Q: A tryptophan on one of the target's helices lies in the site this minibinder covers. The target is bacterial diphthine--ammonia ligase, with this sequence: MKAFASFSGGKESVLSCYRATKLGINISYLVNMTSCDGRYCRSHGISWEVLRIQAEGIGIPVIQGKTTWRDYEERFKRVISRMEKEGIRAGVFGDIDLQEHRCWVERVCSEVGIKPILPLWGEEREQILKEFIKVGFKAIIVATKADLLGKEWLGRRIDEEFLKDLKTLGIDLCGERGEYHTFVFDGPLFRKPMKIITGKRVLKRNHWFLEIVPKEGVG

The binder starts as: HSKMLTLEEAYELIDRIVDESGLKVLDGLIAYQKAAKIIKKYIKENGGIISEDDALDIIDDVIDKYKQ

Co-folded model of the target and the binder:
């Protein structure tokens, strides 16, 4: 079965891809939506170039579509409709247990004739994080909600010590409401690890963001 | 004295604030849709404009519901 994966480059989208491949699903494309000027991925502040380099490291082509929030759904549907016409029958999504998200995914996929696949749906947050670490994925924190996690959390590795520290804070262990965001640079899905170079830390409203510098490794 | 916004200016403000909020993509999309609906209704009821302060209050209220 050929599929696309809705792809942020964070731990859930990457782990969802990994689980899908273990089930024998052929992920033919990663789909990522950007700001209207095409420079940044929606909501995460990761540049289009950084995500492209990540996708190269994984070895799966990425399609990046420009959006505003107002036209997001229409633009997303156009991208996946083209894929349906190319023989793509399924879409992989990293959603865990937020029913509003599942309802959106199911409706949009149904309207295009795509089967939605949610490999992490209903899984416990701690077990998701433990699996991510155990199978060998490497990731850093690239965004935090400032009143929950200060700027010192930016650039931390997603490891057992991170999990331990996060549990003491009593926040959502997977950051499902935006408590933190991650960027994955290595692990079993990757053909070649991506080299991470970090830039400045920026506070926007109540959110810290860490710049990842778009730089390809030396061949 | 708050700047007065048309509907289209309010949509642009919502887009920027949601993007700066750090919500996951689908929460951002839903928050945009909720804030836009409320602000559109307000503008229809109040002479075709909204103050920036009133718009920000509505946007922040919608986004705060995703903090749970």
């Amino acid at each position: 079965m050929k599929a696309f994966a809705s792809f942020s480059g964070g731990k859930e989208s990457v782990l969802s891809c990994y689980r899908a491949t273990k089930l024998g699903i052929n992920i033919s494309y990663l789909v990522n939506m950007t700001s209207c000027d095409g420079r940044y991925c929606r909501s995460h502040g990761i540049s289009w170039e950084v995500l492209r380099i990540q996708a190269e490291g994984i070895g799966i082509p990425v399609i990046q579509g420009k959006t505003t929030w107002r036209d997001y759904e229409e633009r997303f549907k156009r991208v996946i409709s083209r894929m349906e016409k190319e023989g793509i029958r399924a879409g992989v999504f990293g959603d865990i247990d937020l029913q509003e998200h599942r309802c959106w995914v199911e409706r949009v996929c149904s309207e295009v004739g795509i089967k939605p696949i949610l490999p992490l749906w209903g899984e416990e947050r701690e077990q998701i994080l433990k699996e991510f670490i155990k199978v060998g994925f490497k990731a850093i924190i690239v965004a935090t909600k400032a009143d929950l996690l200060g700027k010192e959390w930016l650039g931390r590795r997603i490891d057992e010590e991170f999990l331990k520290d996060l549990k003491t804070l009593g926040i959502d262990l997977c950051g499902e409401r935006g408590e933190y965001h991650t960027f994955v640079f290595d692990g079993p899905l990757f053909r070649k690890p991506m080299k991470i170079i970090t830039g400045k830390r920026v506070l926007k409203r109540n959110h810290w963001f860490l710049e990842i510098v778009p730089k390809e490794g030396v061949g | 004295h708050s700047k007065m916004l048309t509907l289209e200016e309010a949509y642009e403000l919502i887009d920027r604030i949601v993007d700066e909020s750090g919500l996951k993509v689908l929460d951002g999309l839903i928050a945009y849709q909720k804030a836009a609906k409320i602000i559109k209704k307000y503008i229809k009821e109040n002479g075709g404009i909204i103050s920036e302060d009133d718009a920000l209050d509505i946007i922040d209220d919608v986004i705060d519901k995703y903090k749970q």

How does it sit?

A: Every structure and binding outcome here is computed rather than measured. The binder's first two helices flank the target's Trp69, the loop between them reaches the target's Glu176 and His181, and its third helix meets the target's Arg205.

Q: Is the binder's L29P with D60Q a gain-of-affinity pair?

A: No, predicted affinity falls sharply. Leu29 lies against the target's Trp69, Tyr72 and Trp104, and Asp60 forms a salt bridge with its Arg205, but the variant has no reliable placement. Proline may disrupt the helix, and glutamine lacks the charge. The starting design remains the current lead.

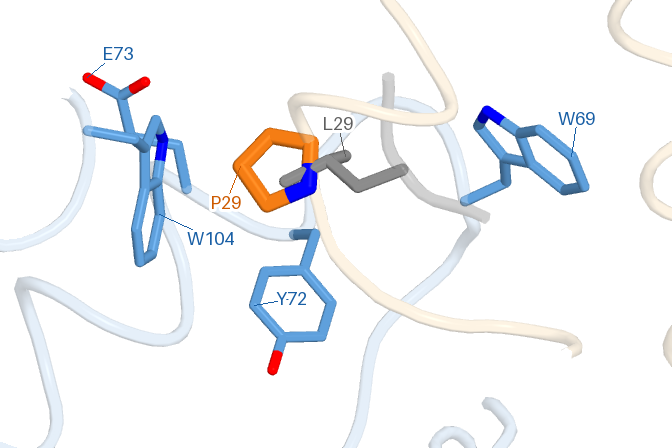
L29P beside the target's Trp69, Tyr72 and Trp104, with the old side chain gray, the new one orange and target residues blue. Dashes in these pictures mark polar contacts in a single prediction; the text goes by what most predictions agree on, which may be fewer bonds.

Q: Do Y11W and K67E make it bind better?

A: No, predicted binding stays about the same. Trp11 rests on the target's Arg70 as tyrosine does, so either ring seems adequate. Glu67 settles against the target's Lys145, which Lys67 only grazes. Neither is kept.

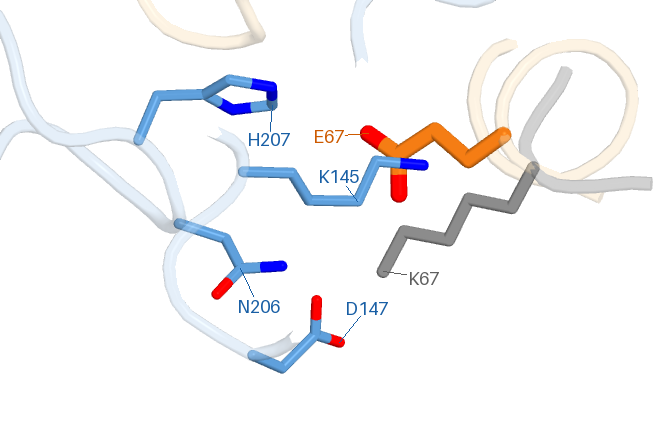
K67E near the target's Lys145 and Asn206.

Q: True or false: D15E with L23Y boosts affinity.

A: False; modelled affinity stays level, and neither is kept. Glu15 preserves aspartate's salt bridge to the target's Arg42 and hydrogen bond to its Trp69 backbone. Tyr23 loses Leu23's backbone bond to the target's Ser43.

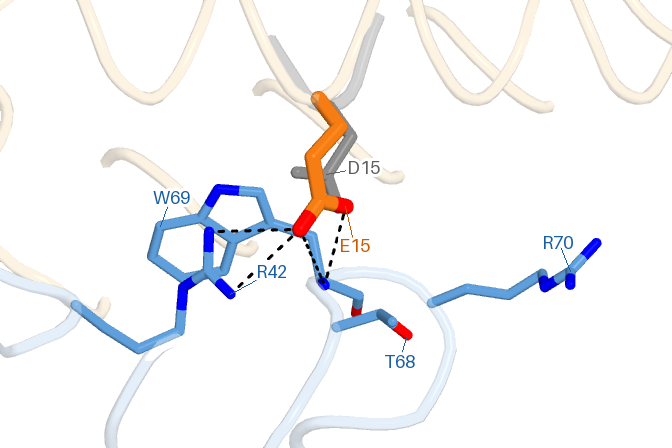
D15E among the target's Arg42, Thr68 and Trp69.

Q: Are D15F and I17V tolerated without loss of affinity?

A: No, a large loss is predicted. Phe15 still touches the target's Trp69, but its ring can form neither the hydrogen bond nor the salt bridge, a plausible cause. Val17, like isoleucine, leans on the target's Arg205.

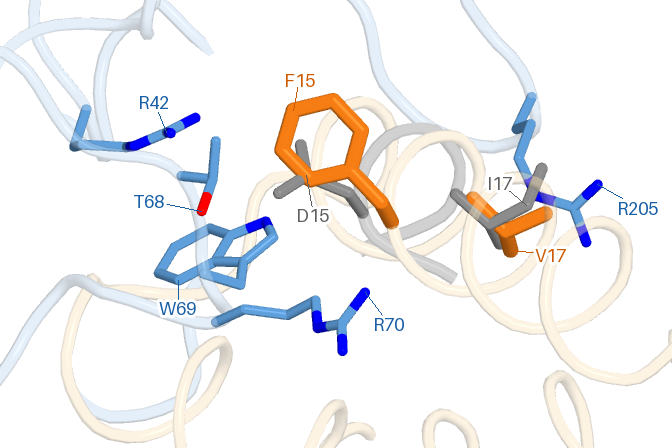
D15F and I17V with the target's Arg42, Trp69 and Arg205.

Q: Is D15W with E20Y a gain in affinity?

A: No, it reduces predicted affinity. Trp15 lies against the target's Cys36 and Trp69, apparently a poor exchange for aspartate's polar bonds. Tyr20 keeps glutamate's contacts with the target's Lys204 and Arg205.

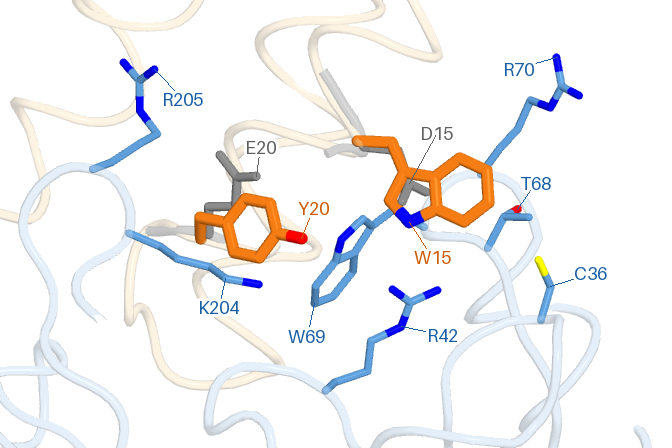
D15W and E20Y with the target's Cys36, Trp69, Lys204 and Arg205.

Q: Do V18I and L26V improve binding?

A: No, computed binding hardly moves, and neither is kept. Both swaps stay hydrophobic and retain their partners: the target's Trp69 for Ile18, and its His101 and Trp104 for Val26.

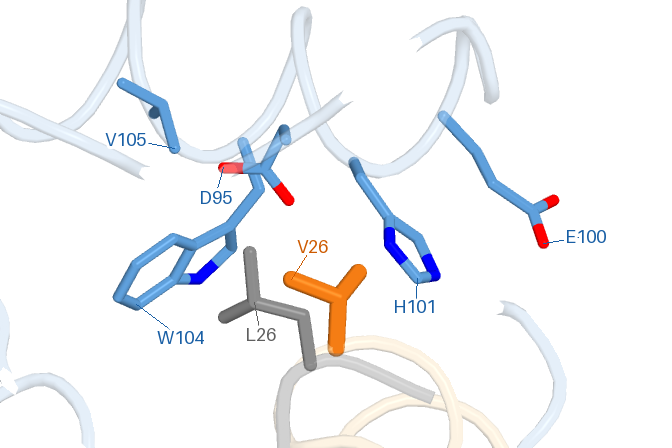
L26V beside the target's His101 and Trp104.

Q: True or false: L29W with Y32G raises affinity.

A: False; predicted affinity holds level, so the current lead stands. Trp29 keeps leucine's aromatic partners and adds the target's Arg70 and Glu73. Gly32 gives up most of tyrosine's contact with the target's Trp69 and Arg70. The larger ring may compensate for the missing one.

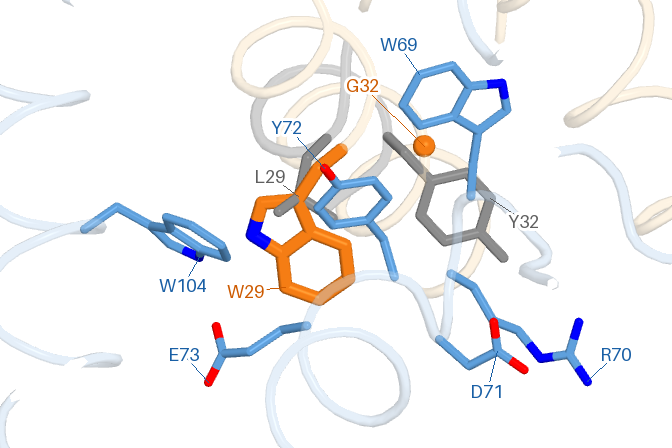
L29W and Y32G around the target's Trp69, Arg70 and Glu73.

Q: Are E8R and L26F tolerated?

A: Yes, with modelled affinity about unchanged, though neither is kept. Arg8 loses glutamate's salt bridge to the target's Arg70, as like charges would suggest. Phe26 adds the target's Glu100 to leucine's contacts. Either the bridge matters little or the ring offsets its loss.

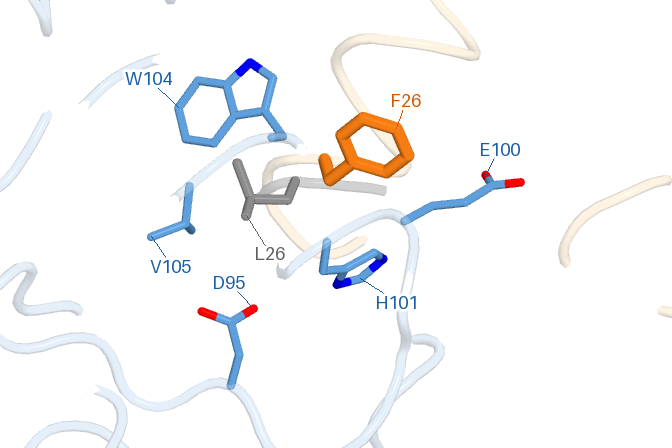
L26F with the target's Glu100, His101 and Trp104.

Q: Does D15W with I17D gain affinity?

A: No, predicted affinity drops steeply. Trp15 again forfeits the bonds to the target's Arg42 and Trp69, while Asp17 scarcely reaches its Arg205. This fares worse than the earlier D15W pair, hinting that isoleucine's nonpolar contact serves better than a short acid.

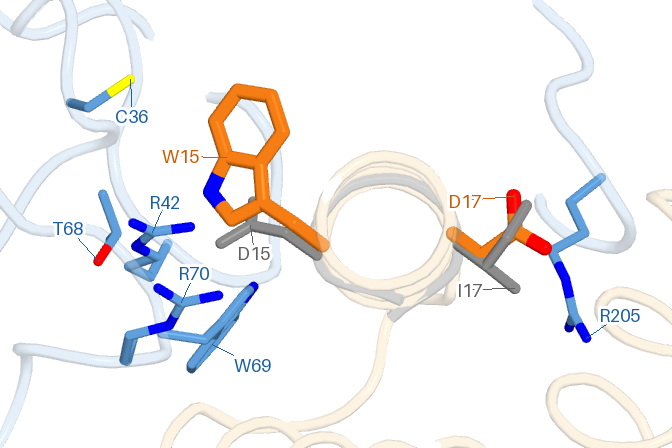
D15W and I17D with the target's Arg42, Trp69 and Arg205.

Q: Do D27S and Y32F make it bind better?

A: Yes, predicted binding goes up, and this becomes the current lead. Ser27 keeps aspartate's hydrogen bonds to the target's His101 but drops the salt bridge to its Arg177, which now bonds with the binder's Gln68 backbone. Phe32 covers the target's Trp69 and Arg70 without tyrosine's hydroxyl. The contacts don't reveal which substitution helps.

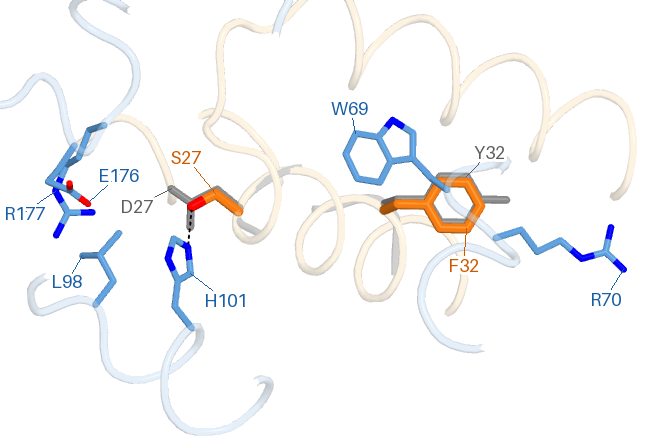
D27S and Y32F with the target's Trp69, Arg70, His101 and Arg177.

Q: True or false: L23S with K34Y boosts affinity.

A: False; computed affinity goes down. Position 23's backbone bond moves from the target's His44, its partner in the current lead, to Ser43. Tyr34 replaces lysine's salt bridge to the target's Glu100 with a hydrogen bond, and the binder's Tyr66 lets go of that glutamate. Losing the charge pair may contribute.

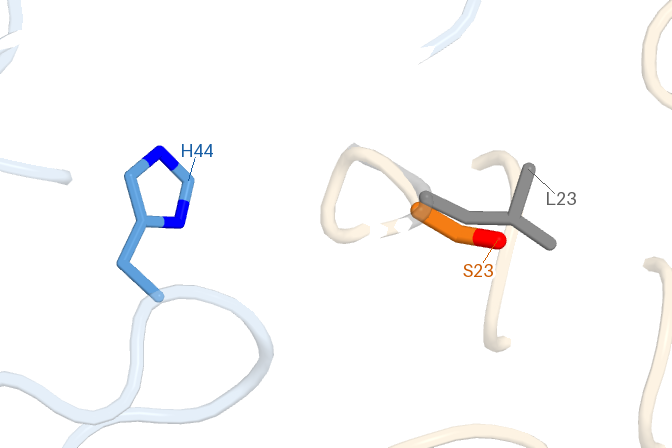
L23S next to the target's His44.

Q: Are S21A and G22R tolerated?

A: Yes, predicted affinity is about the same, and neither is kept. These positions bond to the target's His207 and His181 through their backbones, and both bonds survive. Arg22 adds contact with the target's Ser43, His207 and Phe209, but the binder's Asp15 loses its salt bridge.

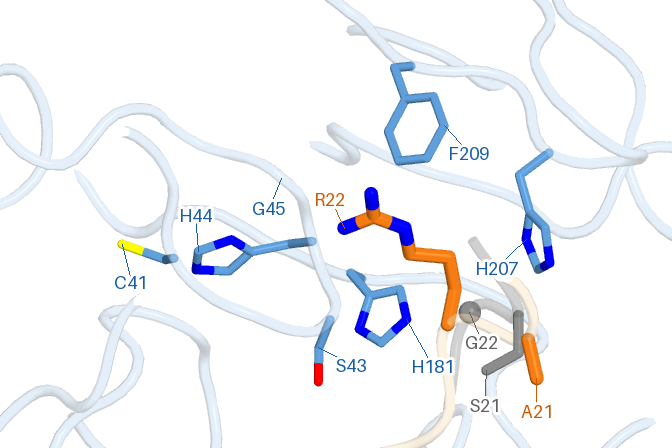
S21A and G22R near the target's Ser43, His181, His207 and Phe209.

Q: Is D15E with D60Q a gain-of-affinity pair?

A: No, it is predicted to be far worse, with no dependable bound arrangement. D15E appears earlier in a neutral pair, whereas both D60Q variants lose their placement. That points to Asp60's salt bridge with the target's Arg205, though no round changes it alone.

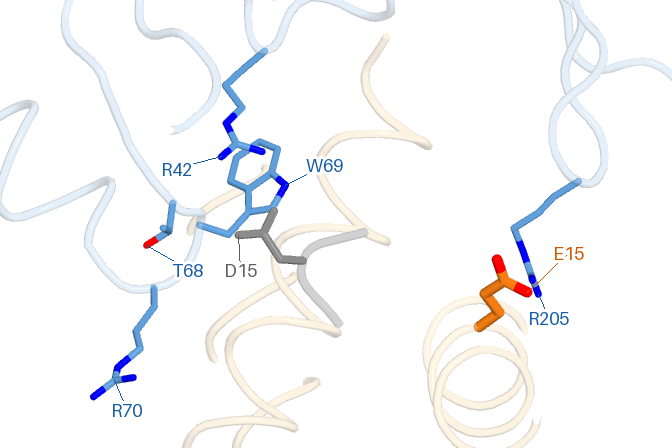
D15E, overlaid on the earlier design's pose, with the target's Arg42 and Trp69.

Q: Do G22T and L23Y improve binding?

A: No, modelled binding is worse. Thr22 trades glycine's backbone bond to the target's His181 for a hydrogen bond to its Ser43. Tyr23 gives up the bond to the target's His44 but gains broad contact around its Thr144, His181 and His207. Since L23Y is tolerated earlier, branched threonine may be distorting the loop.

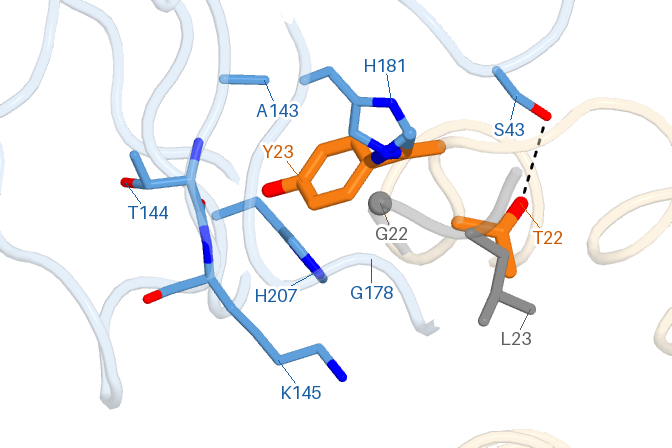
G22T and L23Y with the target's Ser43, Thr144, His181 and His207.

Q: True or false: V25W with S27Q raises affinity.

A: False; predicted affinity falls a long way. Trp25 leaves the target's Arg42 and Trp69 for its Phe93 and Trp104, keeping Tyr72. Gln27 reaches the target's Leu98 and Glu176 but loses serine's side-chain bond to its His101. Both may be too large here.

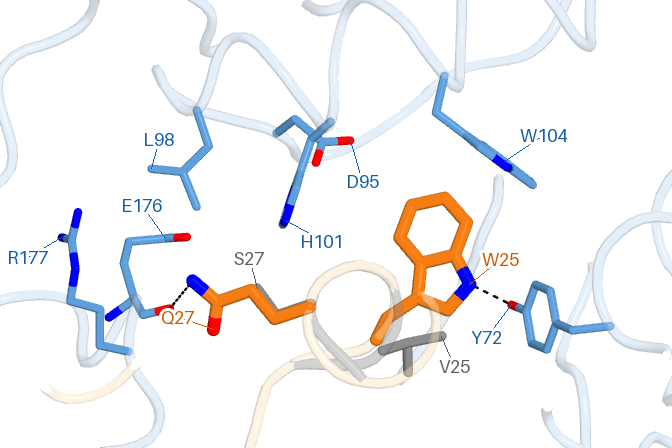
V25W and S27Q with the target's Tyr72, Leu98, His101 and Trp104.

Q: Are D15E and L29K tolerated?

A: No, the prediction is a loss of affinity, and the binder sits differently. Glu15 has no stable partner, and Lys29 retains the target's Tyr72 and Trp104 but leaves its Trp69. This aromatic patch probably prefers leucine or tryptophan to a charge.

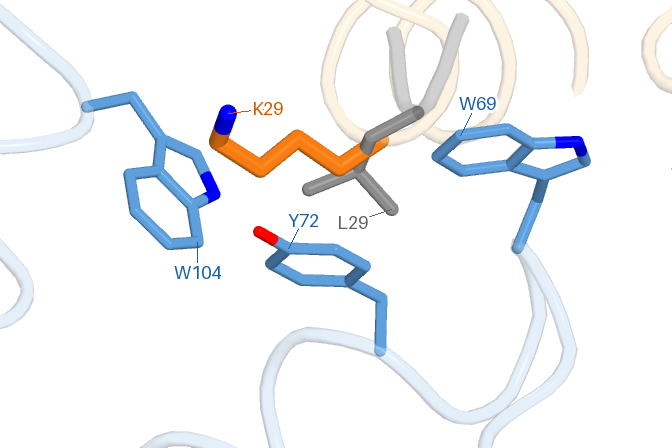
L29K beside the target's Trp69, Tyr72 and Trp104.

Q: Does K24A with L26M gain affinity?

A: No, it reduces computed affinity. Alanine cannot make Lys24's salt bridges to the target's Glu12 and Glu176. Met26 keeps leucine's contacts with the target's His101 and Trp104, and that position accepts other hydrophobic residues, so the missing lysine is the likelier cause.

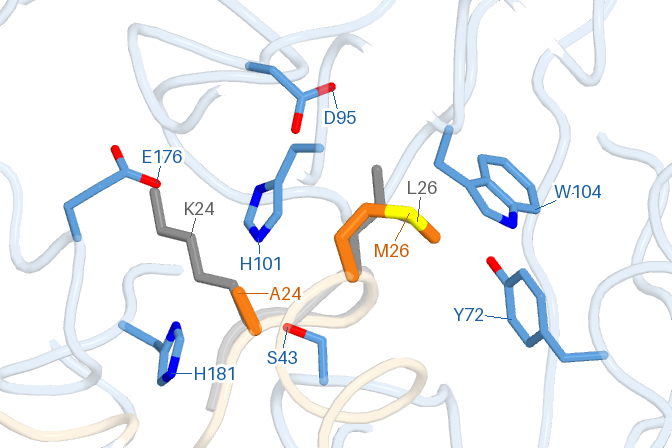
K24A and L26M with the target's His101, Trp104 and Glu176.

Q: Do D15Q and I30L make it bind better?

A: Yes, predicted binding improves, and both join the current lead. Gln15 loses the salt bridge to the target's Arg42, keeps the hydrogen bond to its Trp69 backbone and adds contact with its Thr68. That hydrogen bond may therefore matter more than the charge. Leu30 rests on the target's Glu100 as isoleucine does. Neither substitution can claim the gain alone.

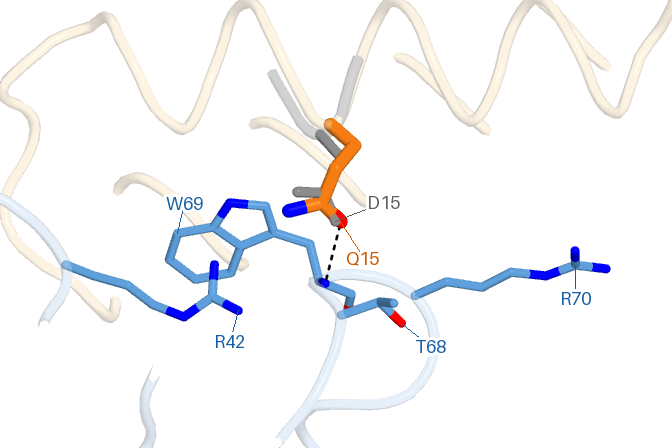
D15Q with the target's Arg42, Thr68 and Trp69.

Q: Which design comes out best?

A: The one carrying D15Q, D27S, I30L and Y32F, which has a confidently modelled interface and better predicted binding than the start. Its sequence is: HSKMLTLEEAYELIQRIVDESGLKVLSGLLAFQKAAKIIKKYIKENGGIISEDDALDIIDDVIDKYKQ

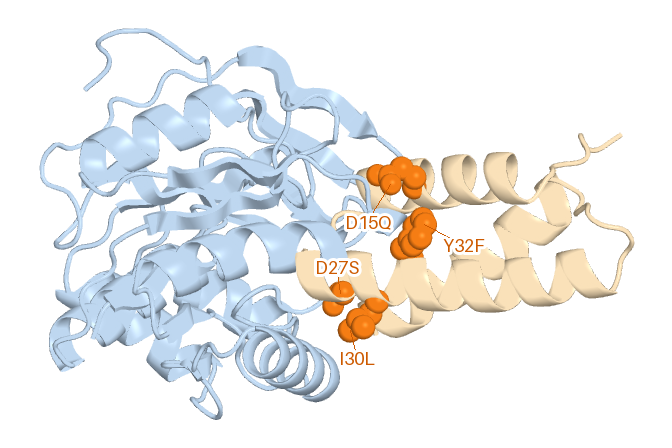
The final complex, with the target pale blue, the binder pale orange and side chains that differ from the start as orange spheres.

Q: What does this target want from a binder?

A: The predictions favor hydrophobic cover for the target's Trp69, Tyr72 and Trp104, supplied by binder positions 18, 25, 26, 29 and 32. Around that core, they favor glutamine or an acid at 15 to bond with the target's Trp69 backbone, and a small polar residue at 27 for its His101. The binder's Lys24, Lys34 and Asp60 appear worth keeping opposite the target's Glu12 and Glu176, Glu100, and Arg205 respectively.

Because substitutions come in pairs, the cautions are inferences. On the binder, the predictions disfavor aromatics at 15, a short acid at 17, threonine at 22, added bulk at 25 and 27 together, proline or lysine at 29, and removing the charge at 24 or 60.